Student: A proline on the target, the YjbR protein from Chitinophaga, lies against the tryptophans and a leucine of a 63-residue helical minibinder.

Target: MNLDAYTYLQQVRAIALALPGVTEAPCHGTPGFWVHKKLLGRIKEDGETLAIRTQEREKWMEAAPDIFFITDHYQNYPMMLIHLAKVDQKDLAGLFLAAWKERAPKKLQQAYEEPAKKQKKS

Starting binder: MNLSTIDQWLIRWVILVNLRKAIKENPGDEELVRALKAAEKATKAVLKVLDPEIQRRRAAAEQ

Backbone model:
């Protein structure tokens, strides 16, 4: 019963701002999280829904459609909606990391991934 | 104690979210409607100050 837009905001901030080069700035009048000039995600006007950049939304929506979804607006964007009250924090952190890996400048990514530099090439 | 402009805006944004939810649950409450209008005005004022800071950051990042 502890539905609280402040709590969800702080949870998202803690995850997103831990990633190198991520900053907060408004996106369409709500809290947005950016790396360089590219949006990773924004909290929607209800304070309970996160829109996040992802290339894998079909997998997430298939696995947990009560948590991960889209509306018609997002049909042609690489974005997915998340119910913040229901999402596992490890899943949220993984989603932000994946968005960051897609959007962050390569030089910044190399500094972050130095110990495990082998990416998906093999 | 100085809060950054973004933190001031975030606090006000959370207040707006909570007021809108309260009005949804109490649609005839005139005091909540007045509180929302005042909060919207205050939030808009902070956003105008914050907006120039965002433009400066974008310009610097484009270098």
């Amino acid at each position: 019963m502890n539905l609280d837009a402040y709590t969800y905001l702080q949870q998202v901030r803690a995850i997103a701002l831990a990633l190198p080069g991520v900053t907060e700035a408004p996106c369409h009048g709500t809290p947005g999280f950016w790396v360089h000039k590219k949006l990773l995600g924004r909290i929607k006007e209800d304070g309970e829904t996160l829109a996040i950049r992802t290339q894998e939304r079909e997998k997430w929506m298939e696995a947990a459609p009560d948590i991960f979804f889209i509306t018609d607006h997002y049909q042609n964007y690489p974005m997915m909606l998340i119910h913040l009250a229901k999402v596992d924090q490890k899943d949220l952190a993984g989603l932000f990391l994946a968005a960051w890996k897609e959007r962050a400048p390569k030089k910044l990514q190399q500094a972050y991934e130095e110990p495990a530099k082998k990416q998906k090439k093999s | 104690m100085n809060l950054s402009t973004i933190d001031q805006w975030l606090i006000r944004w959370v207040i707006l979210v909570n007021l809108r939810k309260a009005i949804k649950e109490n649609p005839g409450d005139e005091e909540l409607v007045r509180a929302l209008k005042a909060a919207e005005k205050a939030t808009k004022a902070v956003l105008k100050v914050l907006d120039p800071e965002i433009q400066r950051r974008r310009a610097a990042a484009e270098q």

Which proline is it?

Tutor: The target's Pro31, met by binder Trp9, Leu10 and Trp13. All structures and binding effects here come from computation, not measurement. Each candidate is compared with the reference, the best binder so far.

Student: What does p.Trp9Lys/p.Trp13Tyr/p.Lys21Tyr do? Binder Trp9 covers target Pro26, Gly29, Thr30 and Pro31; Trp13 meets target Thr30, Pro31, Ile43 and Gly47; Lys21 forms a salt bridge with target Glu48.

Tutor: It is expected to reduce affinity greatly, and no reliable pose emerges. Losing both indole rings and a charge pair is a plausible cause, though their shares are unknown.

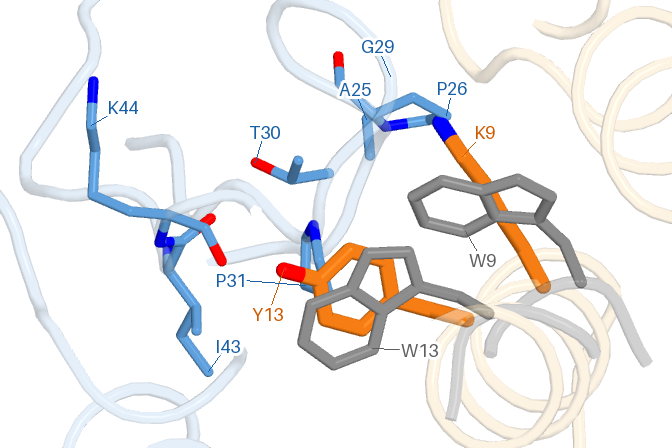
Binder p.Trp9Lys/p.Trp13Tyr is overlaid on the earlier pose near target Pro26, Pro31 and Ile43, with old side chains gray, new ones orange and target residues blue. Throughout, dashed lines are the polar contacts of just the one model drawn; the discussion ignores those that don't recur across predictions.

Student: And p.Glu62Gln, where the glutamate only grazes target Lys37?

Tutor: That is predicted to be harmless, and the reference stays. Gln62 hydrogen-bonds to target His36 while binder Lys21 loses its packing against target Glu48, possibly an even trade.

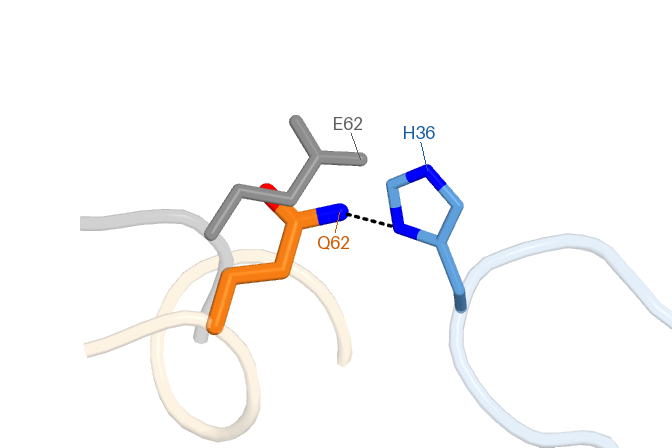
Binder p.Glu62Gln beside target His36, with the old binder overlaid on the new pose.

Student: Take p.Trp9Leu/p.Val14Leu/p.Glu62Tyr. Besides Trp9 on the prolines and Glu62 near target Lys37, it changes Val14, which rests on target Tyr6.

Tutor: It scores far below the reference, with no dependable placement. Leucine is hydrophobic but lacks tryptophan's flat face, which may matter, although the other substitutions could contribute.

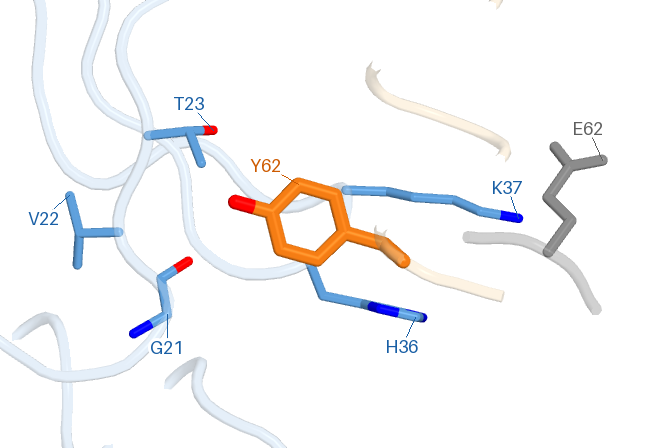
Binder p.Glu62Tyr, overlaid on the earlier pose, near target Thr23, His36 and Lys37.

Student: Binder Leu50 leans on target Pro26. How does p.Leu50Met fare?

Tutor: It scores level with the reference and is not kept. Methionine also reaches Pro26, so either nonpolar chain seems to serve.

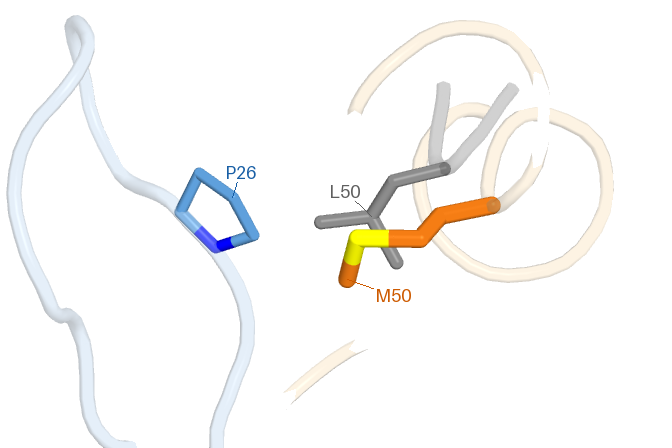
Binder p.Leu50Met beside target Pro26.

Student: What about p.Trp13Phe/p.Val14Thr/p.Ala61Gln? Trp13 spans target Pro31 and Ile43, Val14 touches target Tyr6, and Ala61 has no regular partner.

Tutor: Expect a weaker binder, whose position is uncertain. A smaller ring at 13 and a hydroxyl at 14 could each impair nonpolar packing.

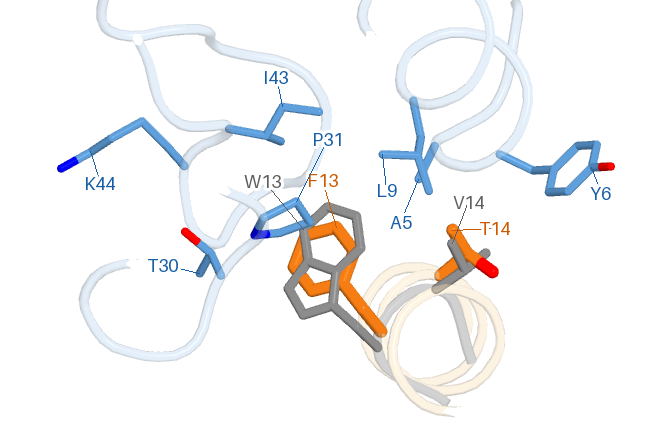
Binder p.Trp13Phe/p.Val14Thr near target Tyr6, Pro31 and Ile43.

Student: In p.Val14Met/p.Val17Met/p.Leu50Lys, the old residues touch target Tyr6, target Ala5, Asp46 and Gly47, and target Pro26, respectively. What happens?

Tutor: This is predicted to be very harmful, and the docking becomes unreliable. Long methionines may crowd the space the valines fill, while lysine brings charge to a nonpolar contact.

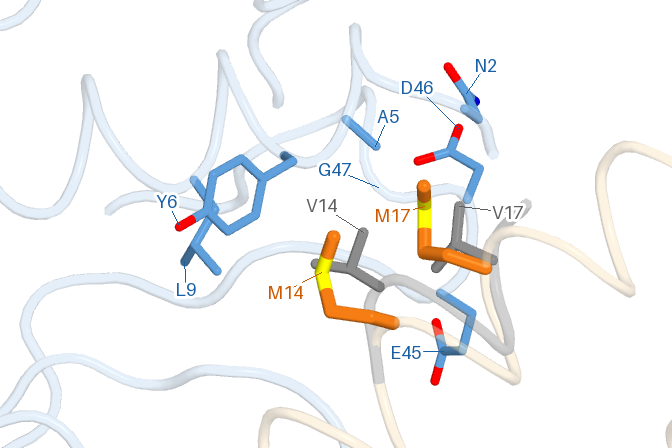
Binder p.Val14Met/p.Val17Met near target Ala5, Tyr6 and Asp46.

Student: And p.Val17Pro/p.Lys21Gln/p.Glu62Ile? Val17 sits by target Ala5, Lys21 pairs with target Glu48, and Glu62 brushes target Lys37.

Tutor: It is expected to be a much weaker binder, lacking a settled pose. Proline probably disrupts the first helix, and glutamine cannot form the salt bridge.

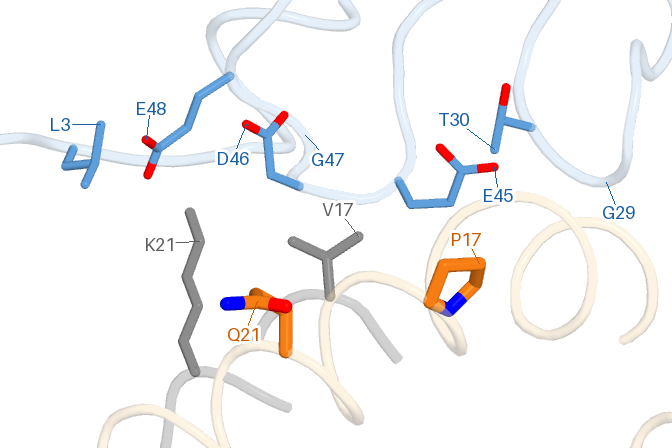
Binder p.Val17Pro/p.Lys21Gln, overlaid on the earlier pose, near target Asp46, Gly47 and Glu48.

Student: Consider p.Ile6Val/p.Val14Ala/p.Ala61Val. Ile6 lies against target Glu24, Val14 against target Tyr6, and Ala61 is free.

Tutor: That scores below the reference, with no trustworthy arrangement. Trimming side chains at 6 and 14 may leave gaps, but neither is isolated.

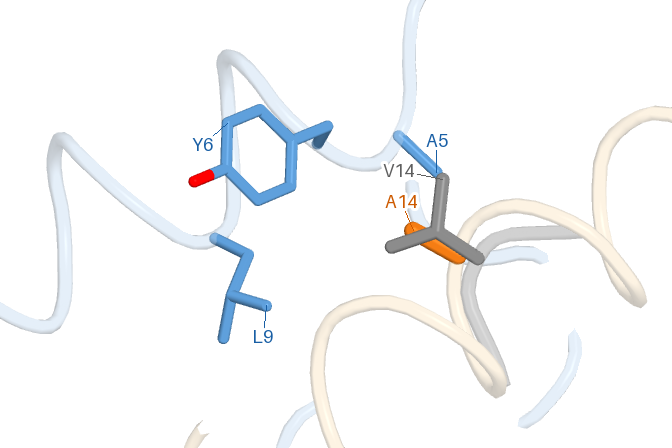
Binder p.Val14Ala near target Ala5, Tyr6 and Leu9.

Student: What of p.Trp13Asp alone, replacing the ring that meets target Thr30, Pro31, Ile43 and Gly47?

Tutor: A large drop in affinity is expected, and the binder finds no convincing position. A short, charged side chain presumably cannot cover that largely nonpolar patch. Every replacement so far also offers less surface than tryptophan.

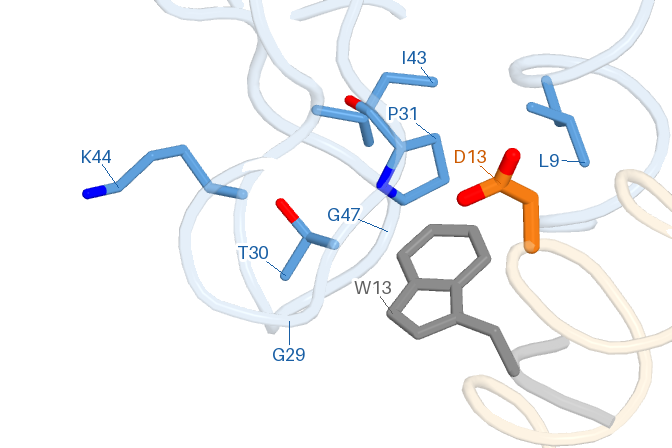
Binder p.Trp13Asp, overlaid on the earlier pose, near target Thr30, Pro31 and Ile43.

Student: How about p.Val14Leu/p.Val17Arg/p.Ile54Val? The valines face target Tyr6 and Ala5, and Ile54 skims target Ala25 and Pro26.

Tutor: It is predicted to be strongly harmful, leaving the pose in doubt. Arginine might seem suited to nearby target Asp46, but the larger residues at 14 and 17 may not fit.

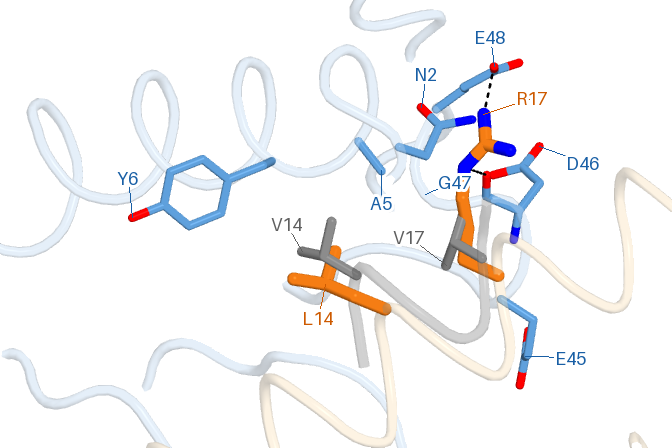
Binder p.Val14Leu/p.Val17Arg near target Ala5, Tyr6 and Asp46.

Student: And p.Trp9His alone, where the indole lies across target Pro26, Gly29, Thr30 and Pro31?

Tutor: It is expected to be a weaker binder, without a well-defined pose. Prolines stack well against aromatic faces, but histidine's smaller, more polar ring probably covers too little.

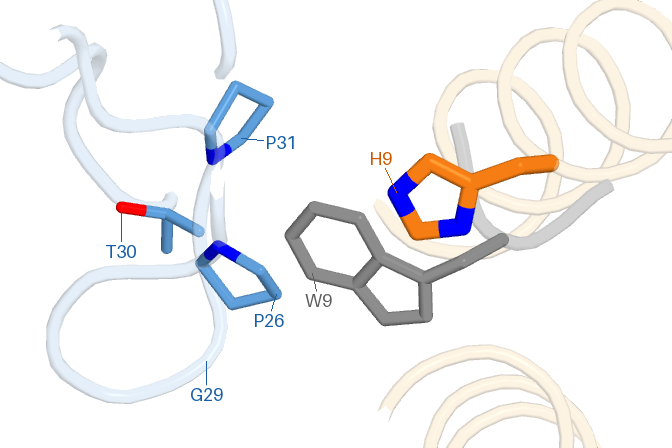
Binder p.Trp9His near target Pro26, Gly29, Thr30 and Pro31.

Student: Binder Leu10 nestles among target Leu9, Arg13 and Pro31. What does p.Leu10Trp give?

Tutor: A candidate that scores below the reference and cannot be placed reliably. The space likely suits leucine better than a bulky ring.

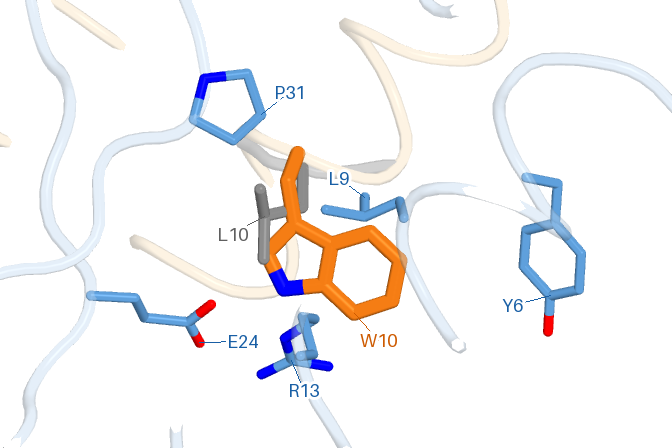
Binder p.Leu10Trp near target Leu9, Arg13 and Pro31.

Student: What about p.Ile6Gln, at the contact with target Glu24?

Tutor: It is predicted to be harmful, again with an uncertain pose. Although glutamate is charged, its carbon stem may favor isoleucine's branched, nonpolar surface.

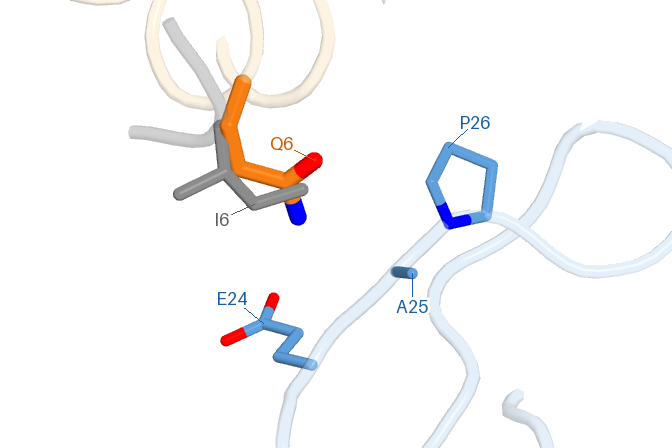
Binder p.Ile6Gln near target Glu24, Ala25 and Pro26.

Student: And p.Met1Asn? That methionine makes no lasting contact with the target.

Tutor: This is predicted to be helpful and becomes the reference. Asn1 makes no lasting contact either, so the interface does not explain the gain.

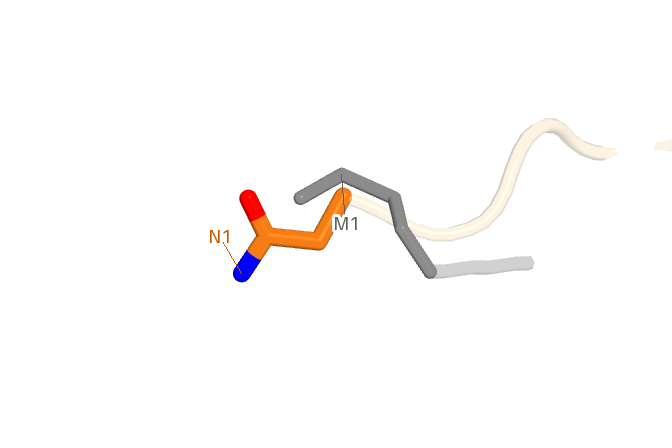
Binder p.Met1Asn, with no target residue close enough to draw.

Student: What does p.Arg12Phe/p.Glu30Lys/p.Glu62Gln do on that background? Arg12 and Glu30 have no steady target partner, while Glu62 now forms a salt bridge with target Lys37.

Tutor: It is expected to reduce affinity. None of the new residues holds onto the target. Binder Val17 gains contact with target Asp46, but Leu50 leaves target Pro26 and the salt bridge goes. Those losses may contribute.

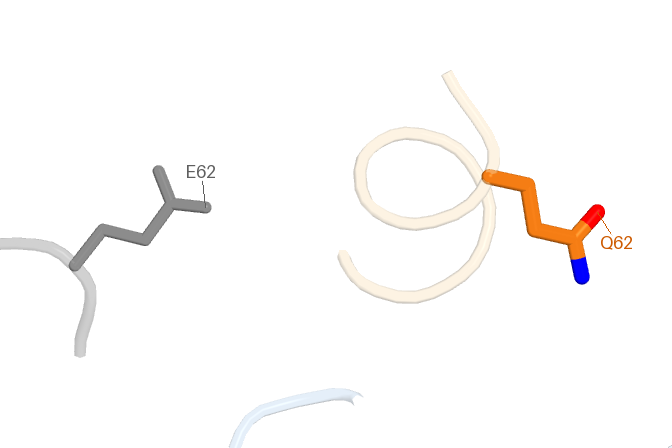
Binder p.Glu62Gln, with the old binder overlaid on the new pose and no target residue close enough to draw.

Student: And p.Arg12Phe/p.Leu16Lys/p.Glu62Gln? Leu16, like Arg12, has no steady target partner, and Glu62 pairs with target Lys37.

Tutor: It scores far above the reference and replaces it, carrying all three substitutions forward. Phe12 and Lys16 stay off the target, and Gln62 merely brushes Lys37. Binder Leu47 leaves target Pro26, but Arg57 now lies against target Thr23 and hydrogen-bonds to the Glu24 backbone. The second helix may be seated differently. The previous candidate shares two of these substitutions, so having Lys16, keeping Glu30, or both seems to matter.

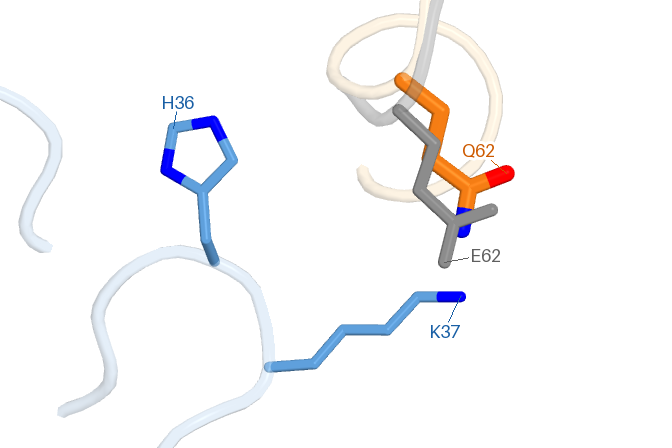
Binder p.Glu62Gln near target His36 and Lys37.

Student: How does p.Leu10Phe/p.Leu50Arg/p.Gln62Lys compare? Leu10 touches target Leu9, Arg13 and Pro31, Leu50 touches target Pro26, and Gln62 grazes target Lys37.

Tutor: It is expected to be a far weaker binder. Phe10 keeps those partners and adds target Glu24, but Arg50 and Lys62 make no steady contact. Binder Ile54 also loses target Ala25, and Arg57 loses target Thr23. Charge at 50 may loosen the second helix, though the ring at 10 or repulsion between the lysines could share the blame.

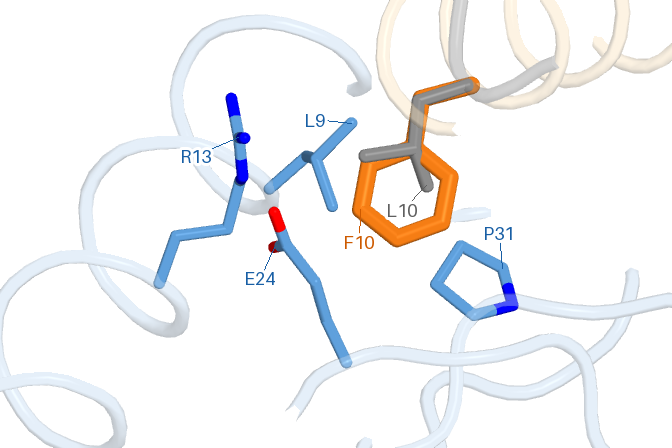
Binder p.Leu10Phe near target Leu9, Arg13, Glu24 and Pro31.

Student: What about p.Pro52Glu? That proline has no regular target contact.

Tutor: It scores below the reference. Glu52 has none either, yet binder Arg57 loses its hold on target Thr23 and the Glu24 backbone. Proline may shape the helix so that Arg57 can reach.

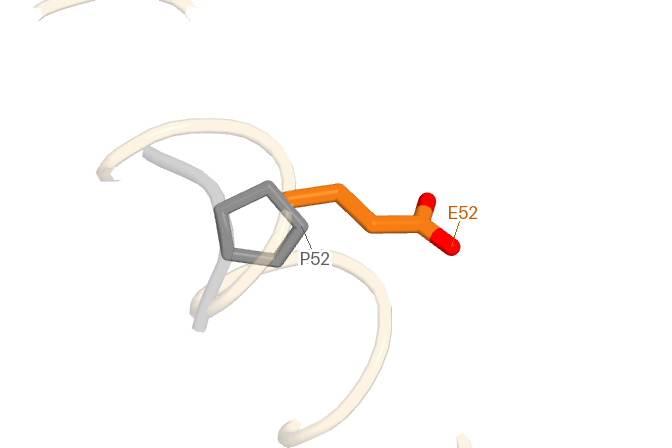
Binder p.Pro52Glu, with no target residue close enough to draw.

Student: And p.Val46Ile, where the valine is also clear of the target?

Tutor: It is predicted to be harmless but is not adopted. Isoleucine stays clear too, and an extra carbon there seems to matter little.

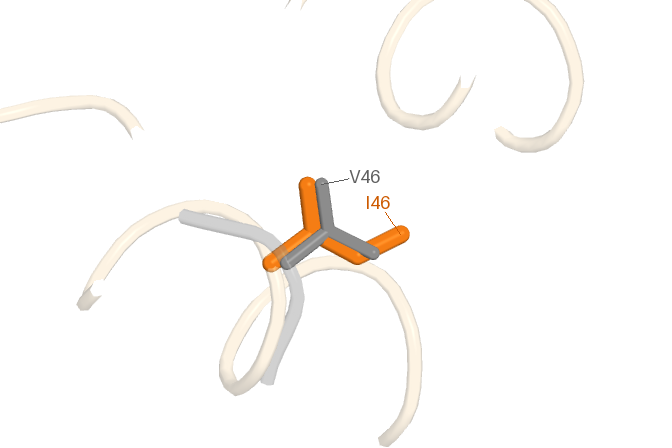
Binder p.Val46Ile, with no target residue close enough to draw.

Student: Which design comes out best overall?

Tutor: The one carrying p.Met1Asn/p.Arg12Phe/p.Leu16Lys/p.Glu62Gln. It scores far above the start, and its interface is predicted with confidence.

Final binder: NNLSTIDQWLIFWVIKVNLRKAIKENPGDEELVRALKAAEKATKAVLKVLDPEIQRRRAAAQQ

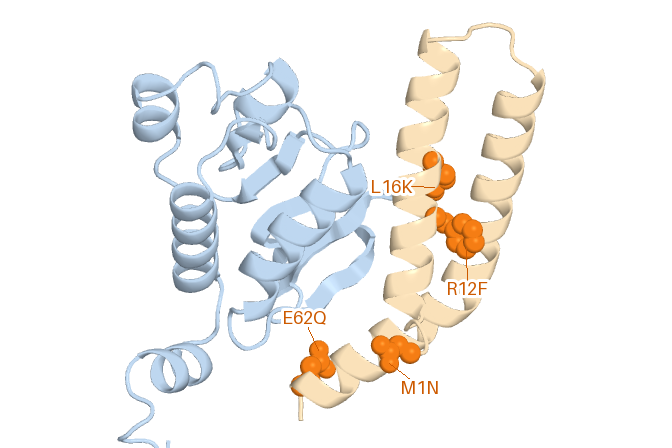
The whole final complex, with the target pale blue, the binder pale orange and side chains that differ from the start as orange spheres.

Student: So what does this target want from a binder?

Tutor: The predictions favor broad aromatic faces at binder positions 9 and 13: Trp9 over target Pro26 and Pro31, and Trp13 against target Leu9, Pro31 and Ile43. Around them, they favor aliphatic Ile6 on target Glu24 and Leu10 by target Pro31. Compact Val14 and Val17 appear to suit target Tyr6 and Ala5, though neither is varied alone. Salt bridges join binder Asp7 to target Arg13 and binder Lys21 to target Glu48.

On the second helix, the models favor leucine or methionine at 50 against target Pro26, with Ile54 on target Ala25, Arg58 against target Lys37, and Arg57 hydrogen-bonding to target Thr23 and the Glu24 backbone. They disfavor smaller or charged replacements for the tryptophans, bulky rings at 10, glutamine at 6, replacing Pro52 with glutamate and, less certainly, positive charge at 50. The predicted gains come from changes outside the central contacts, with that core left intact.